Changing a helical minibinder against a Telluria peptide

A phenylalanine on a short helix near the target's C-terminus marks this site, with a methionine and a lysine close by in the chain. The target is a putative modified peptide from the Telluria group, possibly just one domain of it. Every structure and every effect on binding described here comes from computation, not experiment.

Target sequence: MTTQPTDSLDTLLDYLASDEAFRERMLGDPVGALGSIGITLDPAQVPAVRSLPSKESIAADRDAIKQKLGGTVGMLPFFLSGKL

Starting binder, 94 residues: SQEILKFLLKEILEKFEEIIEIIEELMKKEADSDDEEDKLFLEWMYMFAEEHRDEIEEPLEKGEKIDEDDYEYFADNLEWILGLLENFLRKKQQ

A model of the two together, with the target as the first chain:
Amino acid sequence: MTTQPTDSLDTLLDYLASDEAFRERMLGDPVGALGSIGITLDPAQVPAVRSLPSKESIAADRDAIKQKLGGTVGMLPFFLSGKL
Amino acid sequence: SQEILKFLLKEILEKFEEIIEIIEELMKKEADSDDEEDKLFLEWMYMFAEEHRDEIEEPLEKGEKIDEDDYEYFADNLEWILGLLENFLRKKQQ
Repeated sequence: MTTQPTDSLDTLLDYLASDEAFRERMLGDPVGALGSIGITLDPAQVPAVRSLPSKESIAADRDAIKQKLGGTVGMLPFFLSGKL
Repeated sequence: SQEILKFLLKEILEKFEEIIEIIEELMKKEADSDDEEDKLFLEWMYMFAEEHRDEIEEPLEKGEKIDEDDYEYFADNLEWILGLLENFLRKKQQ
């Protein structure tokens, strides 16, 4: 059994579930916000229409969100587009 | 005018349908690929395009009133998914 303390996606979801300033930065400057926690987002992939699930939704659906994203940061453009 | 907005939205619908066909072809090409991240990315592009096609098609079918904000929403998302598709295709040519 392999256990990791925290991965990048867990760190992101922790911030999005609790930190209002980080959530605002994610909507306004996602490349900068993700960069601050070690995630590189290609600026060419930033959607023009952006939204985030509510803090409560992220807390309640954390495992489902991770599973839909495939446990990777590569699908974050679609998460940020509001179509997760 | 509602007639103009419906015409423009139908044009966007047709482009989403074209994008879906292109993605379906790419998914067939990548079916045996070892690149699981590319395959997942294609699946998300496909779902994104399908959902937008369906969201446009429903109000047009039911004759619902269309406002300019709805048109802008779909136009912005079309431009974005086209950019993603172009970027994906460019990377595959390397």

In the starting model, the binder's helix 2 lies against target M75, F78 and K83. Helix 3 meets target F78 too, along with the stretch from Q45 to V49. All changes are made in the binder, each step building on the running best.

Step 1. The changes are L to F at position 40 and M to W at position 45, both in helix 2. L40 rests on target M75, and M45 on target F78. Predicted affinity falls sharply. The variant has no reliable docked pose. Both replacements are bulkier and stiffer, so crowding is plausible, though either could be responsible.

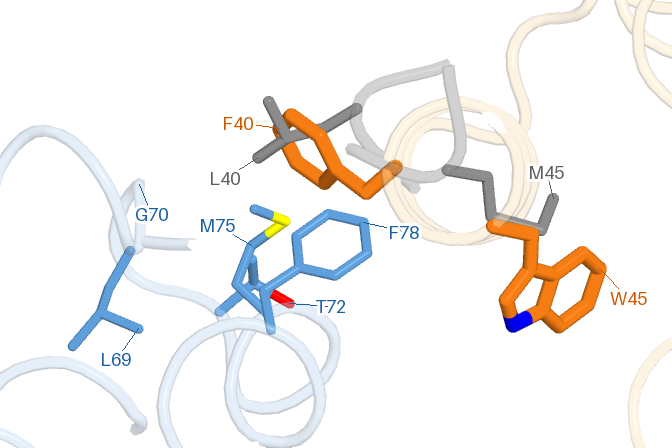
L to F at position 40 and M to W at position 45 near target M75 and F78, with old side chains gray, new ones orange and target residues blue. Throughout, dashed lines are the polar contacts of just the one model drawn; only those that persist from model to model count as bonds in the text.

Step 2. L to H at position 40 comes with F to R at position 41. Both old residues contact target M75, and F41 also meets target F78. The variant ranks far lower. Again the complex cannot be modelled with confidence. Polar and charged groups probably pay to shed water here and gain little from these greasy neighbours.

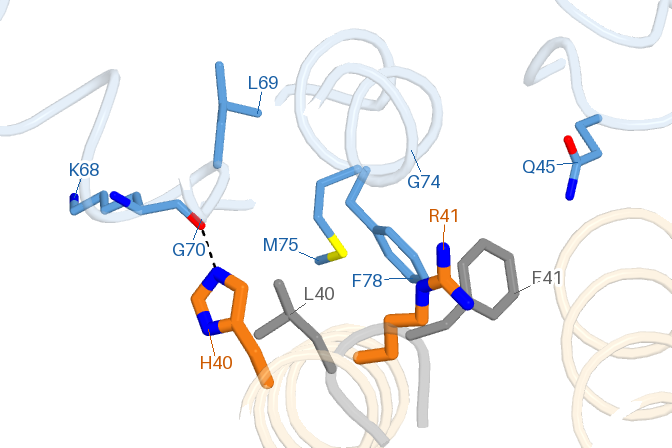
L to H at position 40 and F to R at position 41, with target Q45, M75 and F78.

Step 3. Helix 2 takes E to Q at position 37, E to R at position 51 and E to D at position 55. E37 grazes target T72, G74 and M75; E51 grazes target K83, with which E55 forms a salt bridge. The predicted effect is strongly negative. Q37 gains a hydrogen bond to target T72, and binder Y73 gains one to K83. However, R51 puts positive charge beside that lysine and the shorter D55 loses the bridge, which together may outweigh the gains.

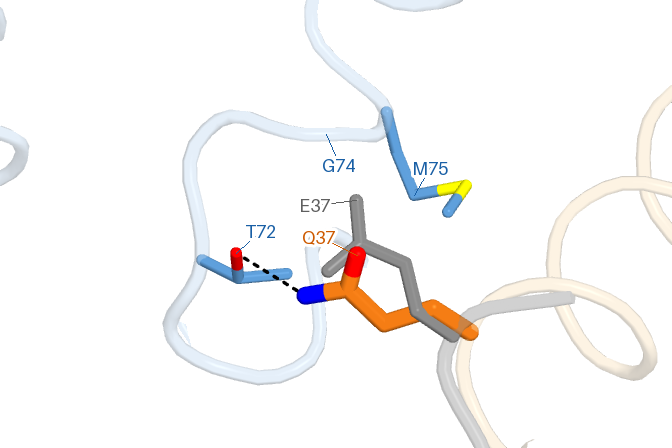
E to Q at position 37, with target T72, G74 and M75.

Step 4. This step makes W to G at position 44, E to L at position 57 and N to S at position 77. W44 covers target K68, M75, F78 and L84, N77 leans on target V49, and E57 has no lasting contact. The design scores below the running best. G44 and S77 hardly reach the target, and L57 stays clear. Binder M47 picks up target L84, while binder F41 leaves target M75. Lost packing may contribute, but no single change is isolated.

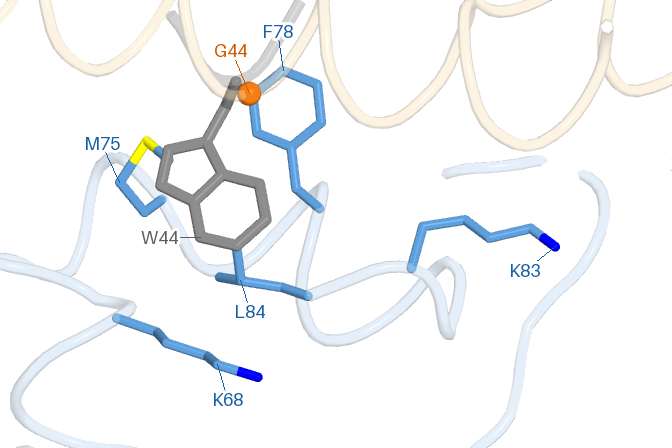
W to G at position 44, with target K68, M75, F78 and L84.

Step 5. E to Q at position 37 is paired with F to S at position 48. E37 only skims the target around M75, whereas F48 lies against target F78 and K83. The variant is predicted to bind much more weakly. Q37 remains peripheral and S48 makes no stable contact. Binder D76 reaches target A48, but binder N77 loses target V49, and binder W80 loses its packing on target Q45 and its hydrogen bond to target V46. Removing the ring may unsettle the whole interface.

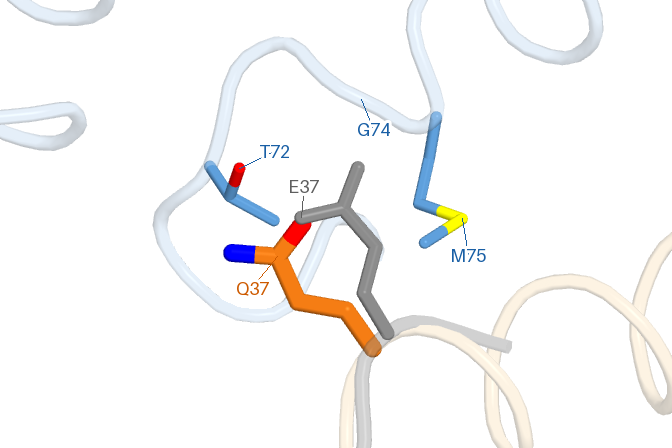
E to Q at position 37, with target T72, G74 and M75.

Step 6. The changes are E to A at position 37, at the rim by target M75, and F to Y at position 48, against target F78 and K83. Predicted affinity falls steeply. Y48 keeps both partners, A37 brushes M75, and binder N77 loses target V49. These contacts do little to explain so large a drop. Burying the hydroxyl or removing the glutamate could each be costly.

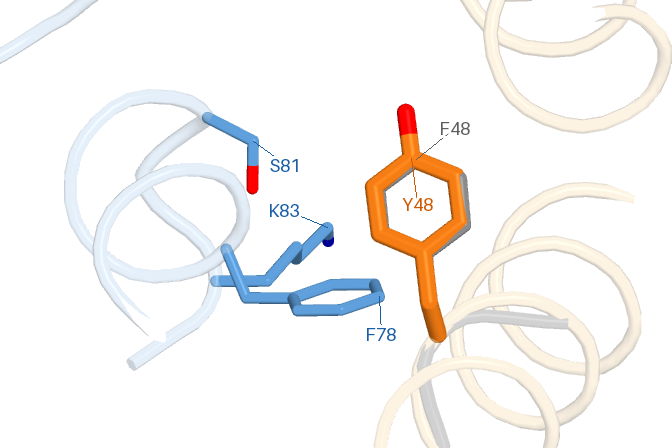
F to Y at position 48, with target F78, S81 and K83.

Step 7. E to F at position 55 replaces the salt-bridge partner of target K83, and N to G at position 87 replaces a residue just within reach of target D42 and Q45. The design ranks lower. Neither new residue holds a contact. Binder F48, H52 and N77 also part from target F78, K83 and V49, respectively. The missing charge pair is a likely cause, though glycine may also loosen helix 3.

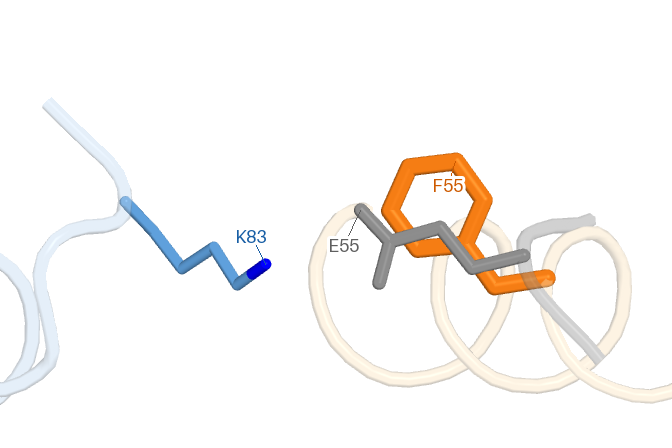
E to F at position 55, with target K83.

Step 8. F to R at position 41 accompanies W to M at position 80. F41 sits on target M75 and F78. W80, in helix 3, nestles among target Q45, V46, P47, P77, F78 and S81, and hydrogen-bonds to the backbone of Q45 and V46. The variant scores far below the running best. No trustworthy pose emerges. Methionine lacks tryptophan's flat ring and NH donor, but R41 was also present when the pose failed in step 2, so the cause stays open.

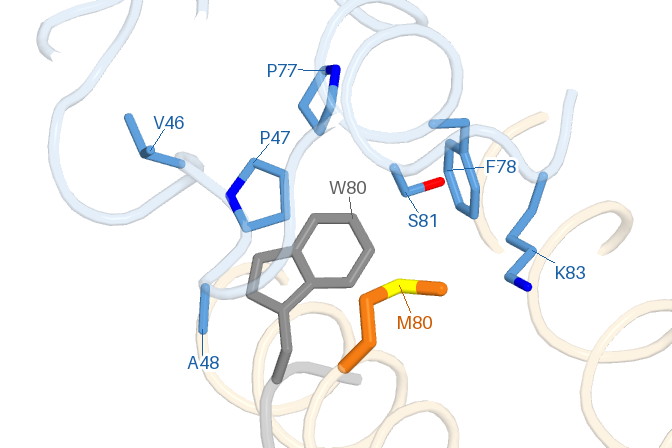
W to M at position 80, with target V46, P47, P77, F78 and S81.

Step 9. Helix 3 receives Y to H at position 73, which rests on target V49, and W to K at position 80, which fills the pocket by target P47 and P77. The predicted effect is large and negative. The binder's placement becomes uncertain. A flexible, charged lysine seems ill suited to a proline-lined pocket, although H73 may contribute.

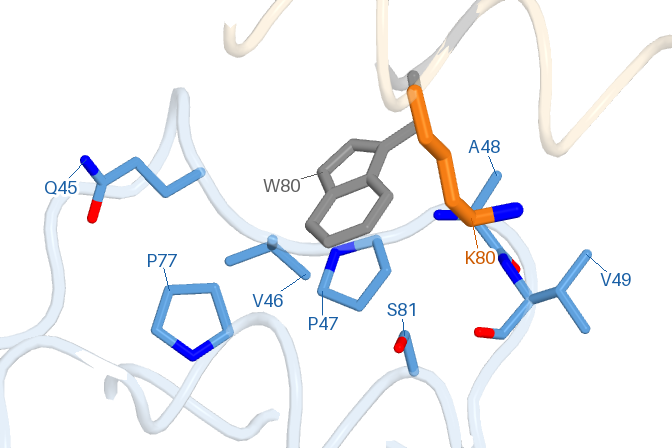
W to K at position 80, overlaid on the earlier design's pose, with target Q45, V46, P47 and P77.

Step 10. The changes are W to G at position 44, E to T at position 51 and H to V at position 52. W44 spans target K68, M75, F78 and L84; E51 grazes target K83, and H52 lies against it. Predicted affinity rises, and this becomes the running best, with all three changes carried forward. T51 now presses on K83, while G44 and V52 make only glancing contact. Binder M47 gains target K83 and L84, binder F41 gains target Q45, and binder L40 and F41 leave target M75. Helix 2 appears to settle differently around the target's tail. G44 also appeared in the lower-ranked step 4, so its value probably depends on the accompanying changes.

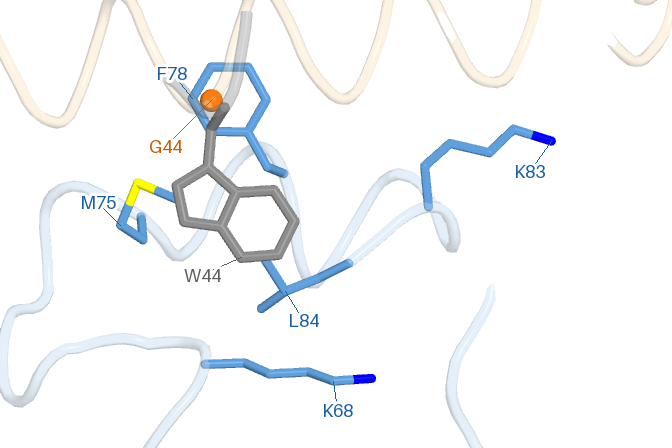
W to G at position 44, with target K68, M75, F78, K83 and L84.

Step 11. F to H at position 48 joins Y to E at position 73. In the running best, F48 contacts target F78, S81 and K83, while Y73 rests on target V49 and hydrogen-bonds to K83. The variant is predicted to bind more weakly. H48 keeps F78 and K83 and hydrogen-bonds to S81. E73 keeps only V49, and binder M47 loses target K83 and L84. The new polar bond may not repay the loss of a nonpolar ring.

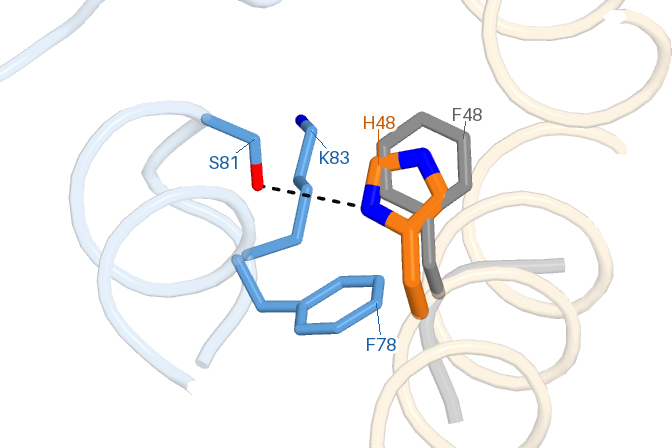
F to H at position 48, with target F78, S81 and K83.

Step 12. This step makes M to F at position 45 and F to E at position 48, both of which contact target F78. The design ranks far lower. Both new residues still reach F78, and E48 adds a hydrogen bond to target S81 and a salt bridge to target K83. Yet binder E55 loses its own bridge, and binder F41 and W80 come off target Q45. E48 may merely divert the lysine while burying a charge, and F45 may crowd the interface.

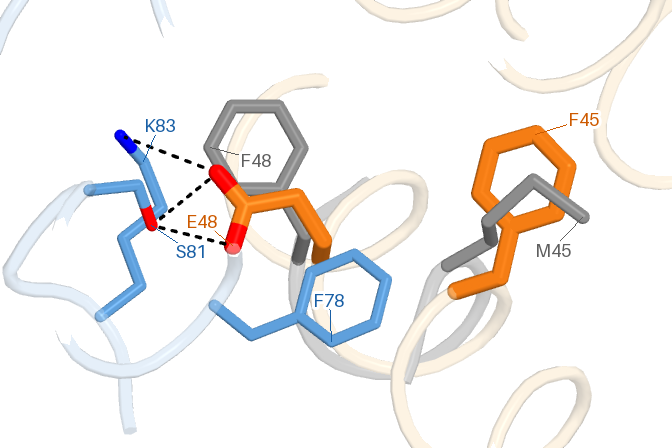
M to F at position 45 and F to E at position 48, with target F78, S81 and K83.

Step 13. E to I at position 55 and W to H at position 80 replace the acid paired with target K83 and the ring bonded to the target backbone at Q45 and V46. Predicted affinity falls heavily. No dependable pose is found. Isoleucine cannot pair with a charge, and histidine, despite its NH, is probably too small to fill the pocket.

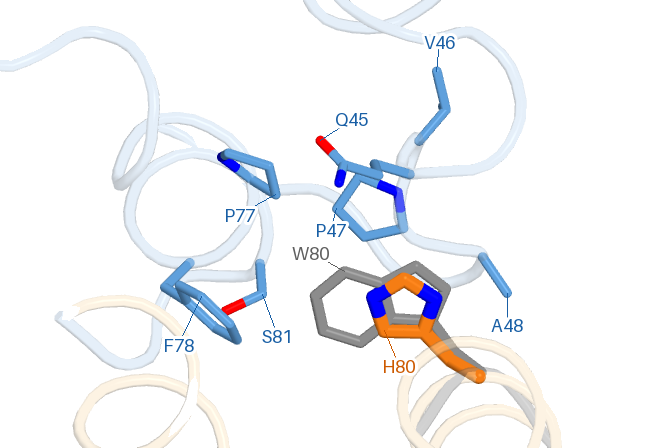
W to H at position 80, overlaid on the earlier design's pose, with target Q45, V46, P47, P77 and F78.

Step 14. The changes are M to I at position 47 and Y to N at position 73. M47 lies on target K83 and L84; Y73 contacts target V49 and hydrogen-bonds to K83. The variant scores above the running best and replaces it, so both changes stay. I47 only brushes the tail, N73 keeps V49 without the hydrogen bond, and binder V52 closes onto K83. Smaller neighbours might let the lysine sit more comfortably, but the contacts do not clearly explain the gain.

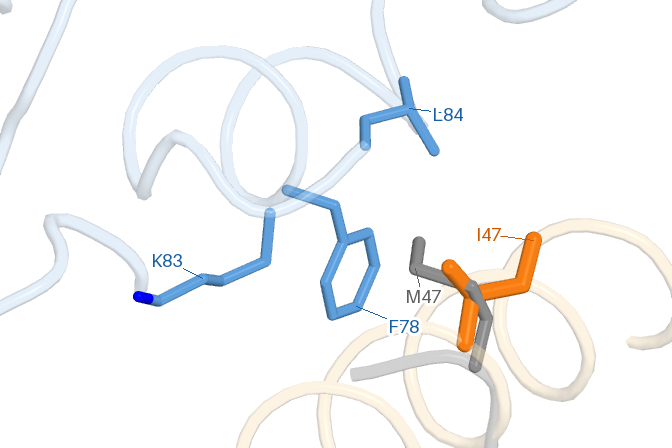
M to I at position 47, with target F78, K83 and L84.

Step 15. F to L at position 41, E to L at position 55 and L to K at position 84 are made together. Binder F41 and L84 both contact target Q45 and F78, and E55 pairs with target K83. The predicted effect is severely negative. The model cannot place the binder reliably. Losing a ring, breaking the salt bridge and putting a charge beside F78 could each contribute.

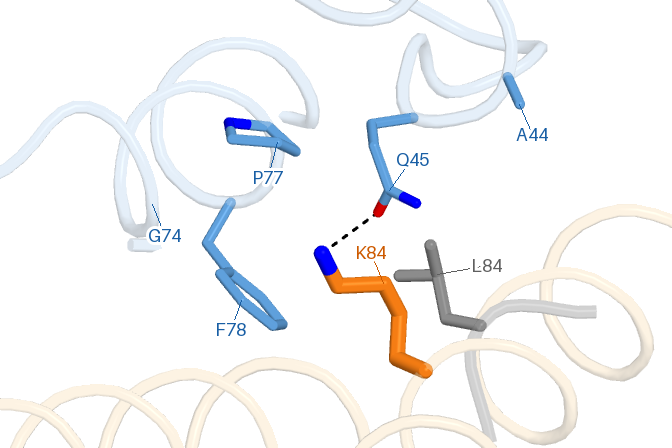
L to K at binder position 84, with target Q45, P77 and F78.

Step 16. Helix 3 takes E to R at position 72, which has no regular target partner, and N to E at position 77, which leans on target V49. The design ranks about level, and the running best stands. R72 stays off the target. E77 keeps V49 and adds a salt bridge to target K83, with no evident net benefit.

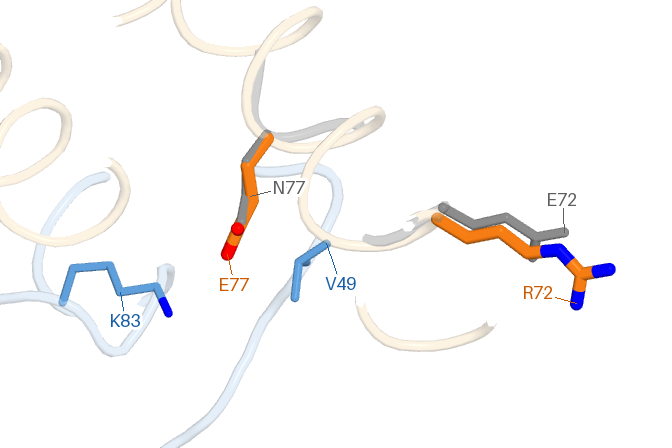
N to E at position 77 and E to R at position 72, with target V49 and K83.

Step 17. N to E at position 77, beside target V49, now comes with E to K at position 86, away from the target. Predicted affinity is essentially unchanged, and neither change is kept. K86 makes no lasting contact, and E77 again touches V49 and bridges to target K83. With binder E55 already paired to that lysine in the running best, another acid probably adds little.

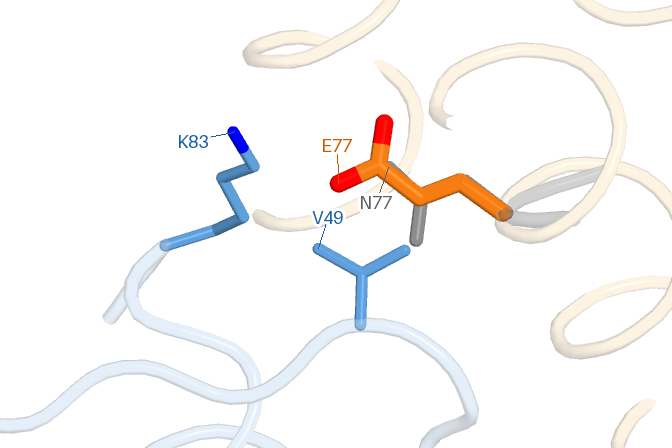
N to E at position 77, with target V49 and K83.

The best design overall comes from step 14. It carries G44, I47, T51, V52 and N73, ranks far higher than the start, and has a confidently predicted interface.

Final binder: SQEILKFLLKEILEKFEEIIEIIEELMKKEADSDDEEDKLFLEGMYIFAETVRDEIEEPLEKGEKIDEDDYENFADNLEWILGLLENFLRKKQQ

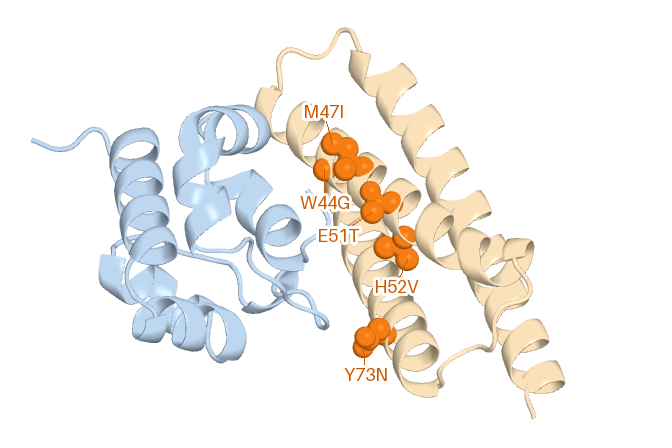
The final complex, with the target pale blue, the binder pale orange and side chains that differ from the start as orange spheres.

Because every step combines changes, the lessons for single positions are inferences. The predictions favor tryptophan at binder position 80, filling the pocket by target P47 and P77 and bonding to the backbone of target Q45 and V46; every variant replacing it loses a reliable pose. They favor nonpolar cover for target F78 from binder F41, M45 and L84, and a plain phenyl ring at position 48 against target S81 and K83.

For target K83, the favored arrangement is glutamate at binder position 55, with compact, uncharged T51 and V52 alongside. Modest side chains such as asparagine at positions 73 and 77 suffice for target V49. Neither a large residue at position 44 nor close packing on target M75 appears necessary.

The predictions argue against charge at binder positions 41, 48, 80 and 84, large rings at 45, positive charge facing target K83, and shortening or neutralizing E55. They give no clear reward for extra hydrogen bonds or salt bridges, especially where these displace nonpolar packing.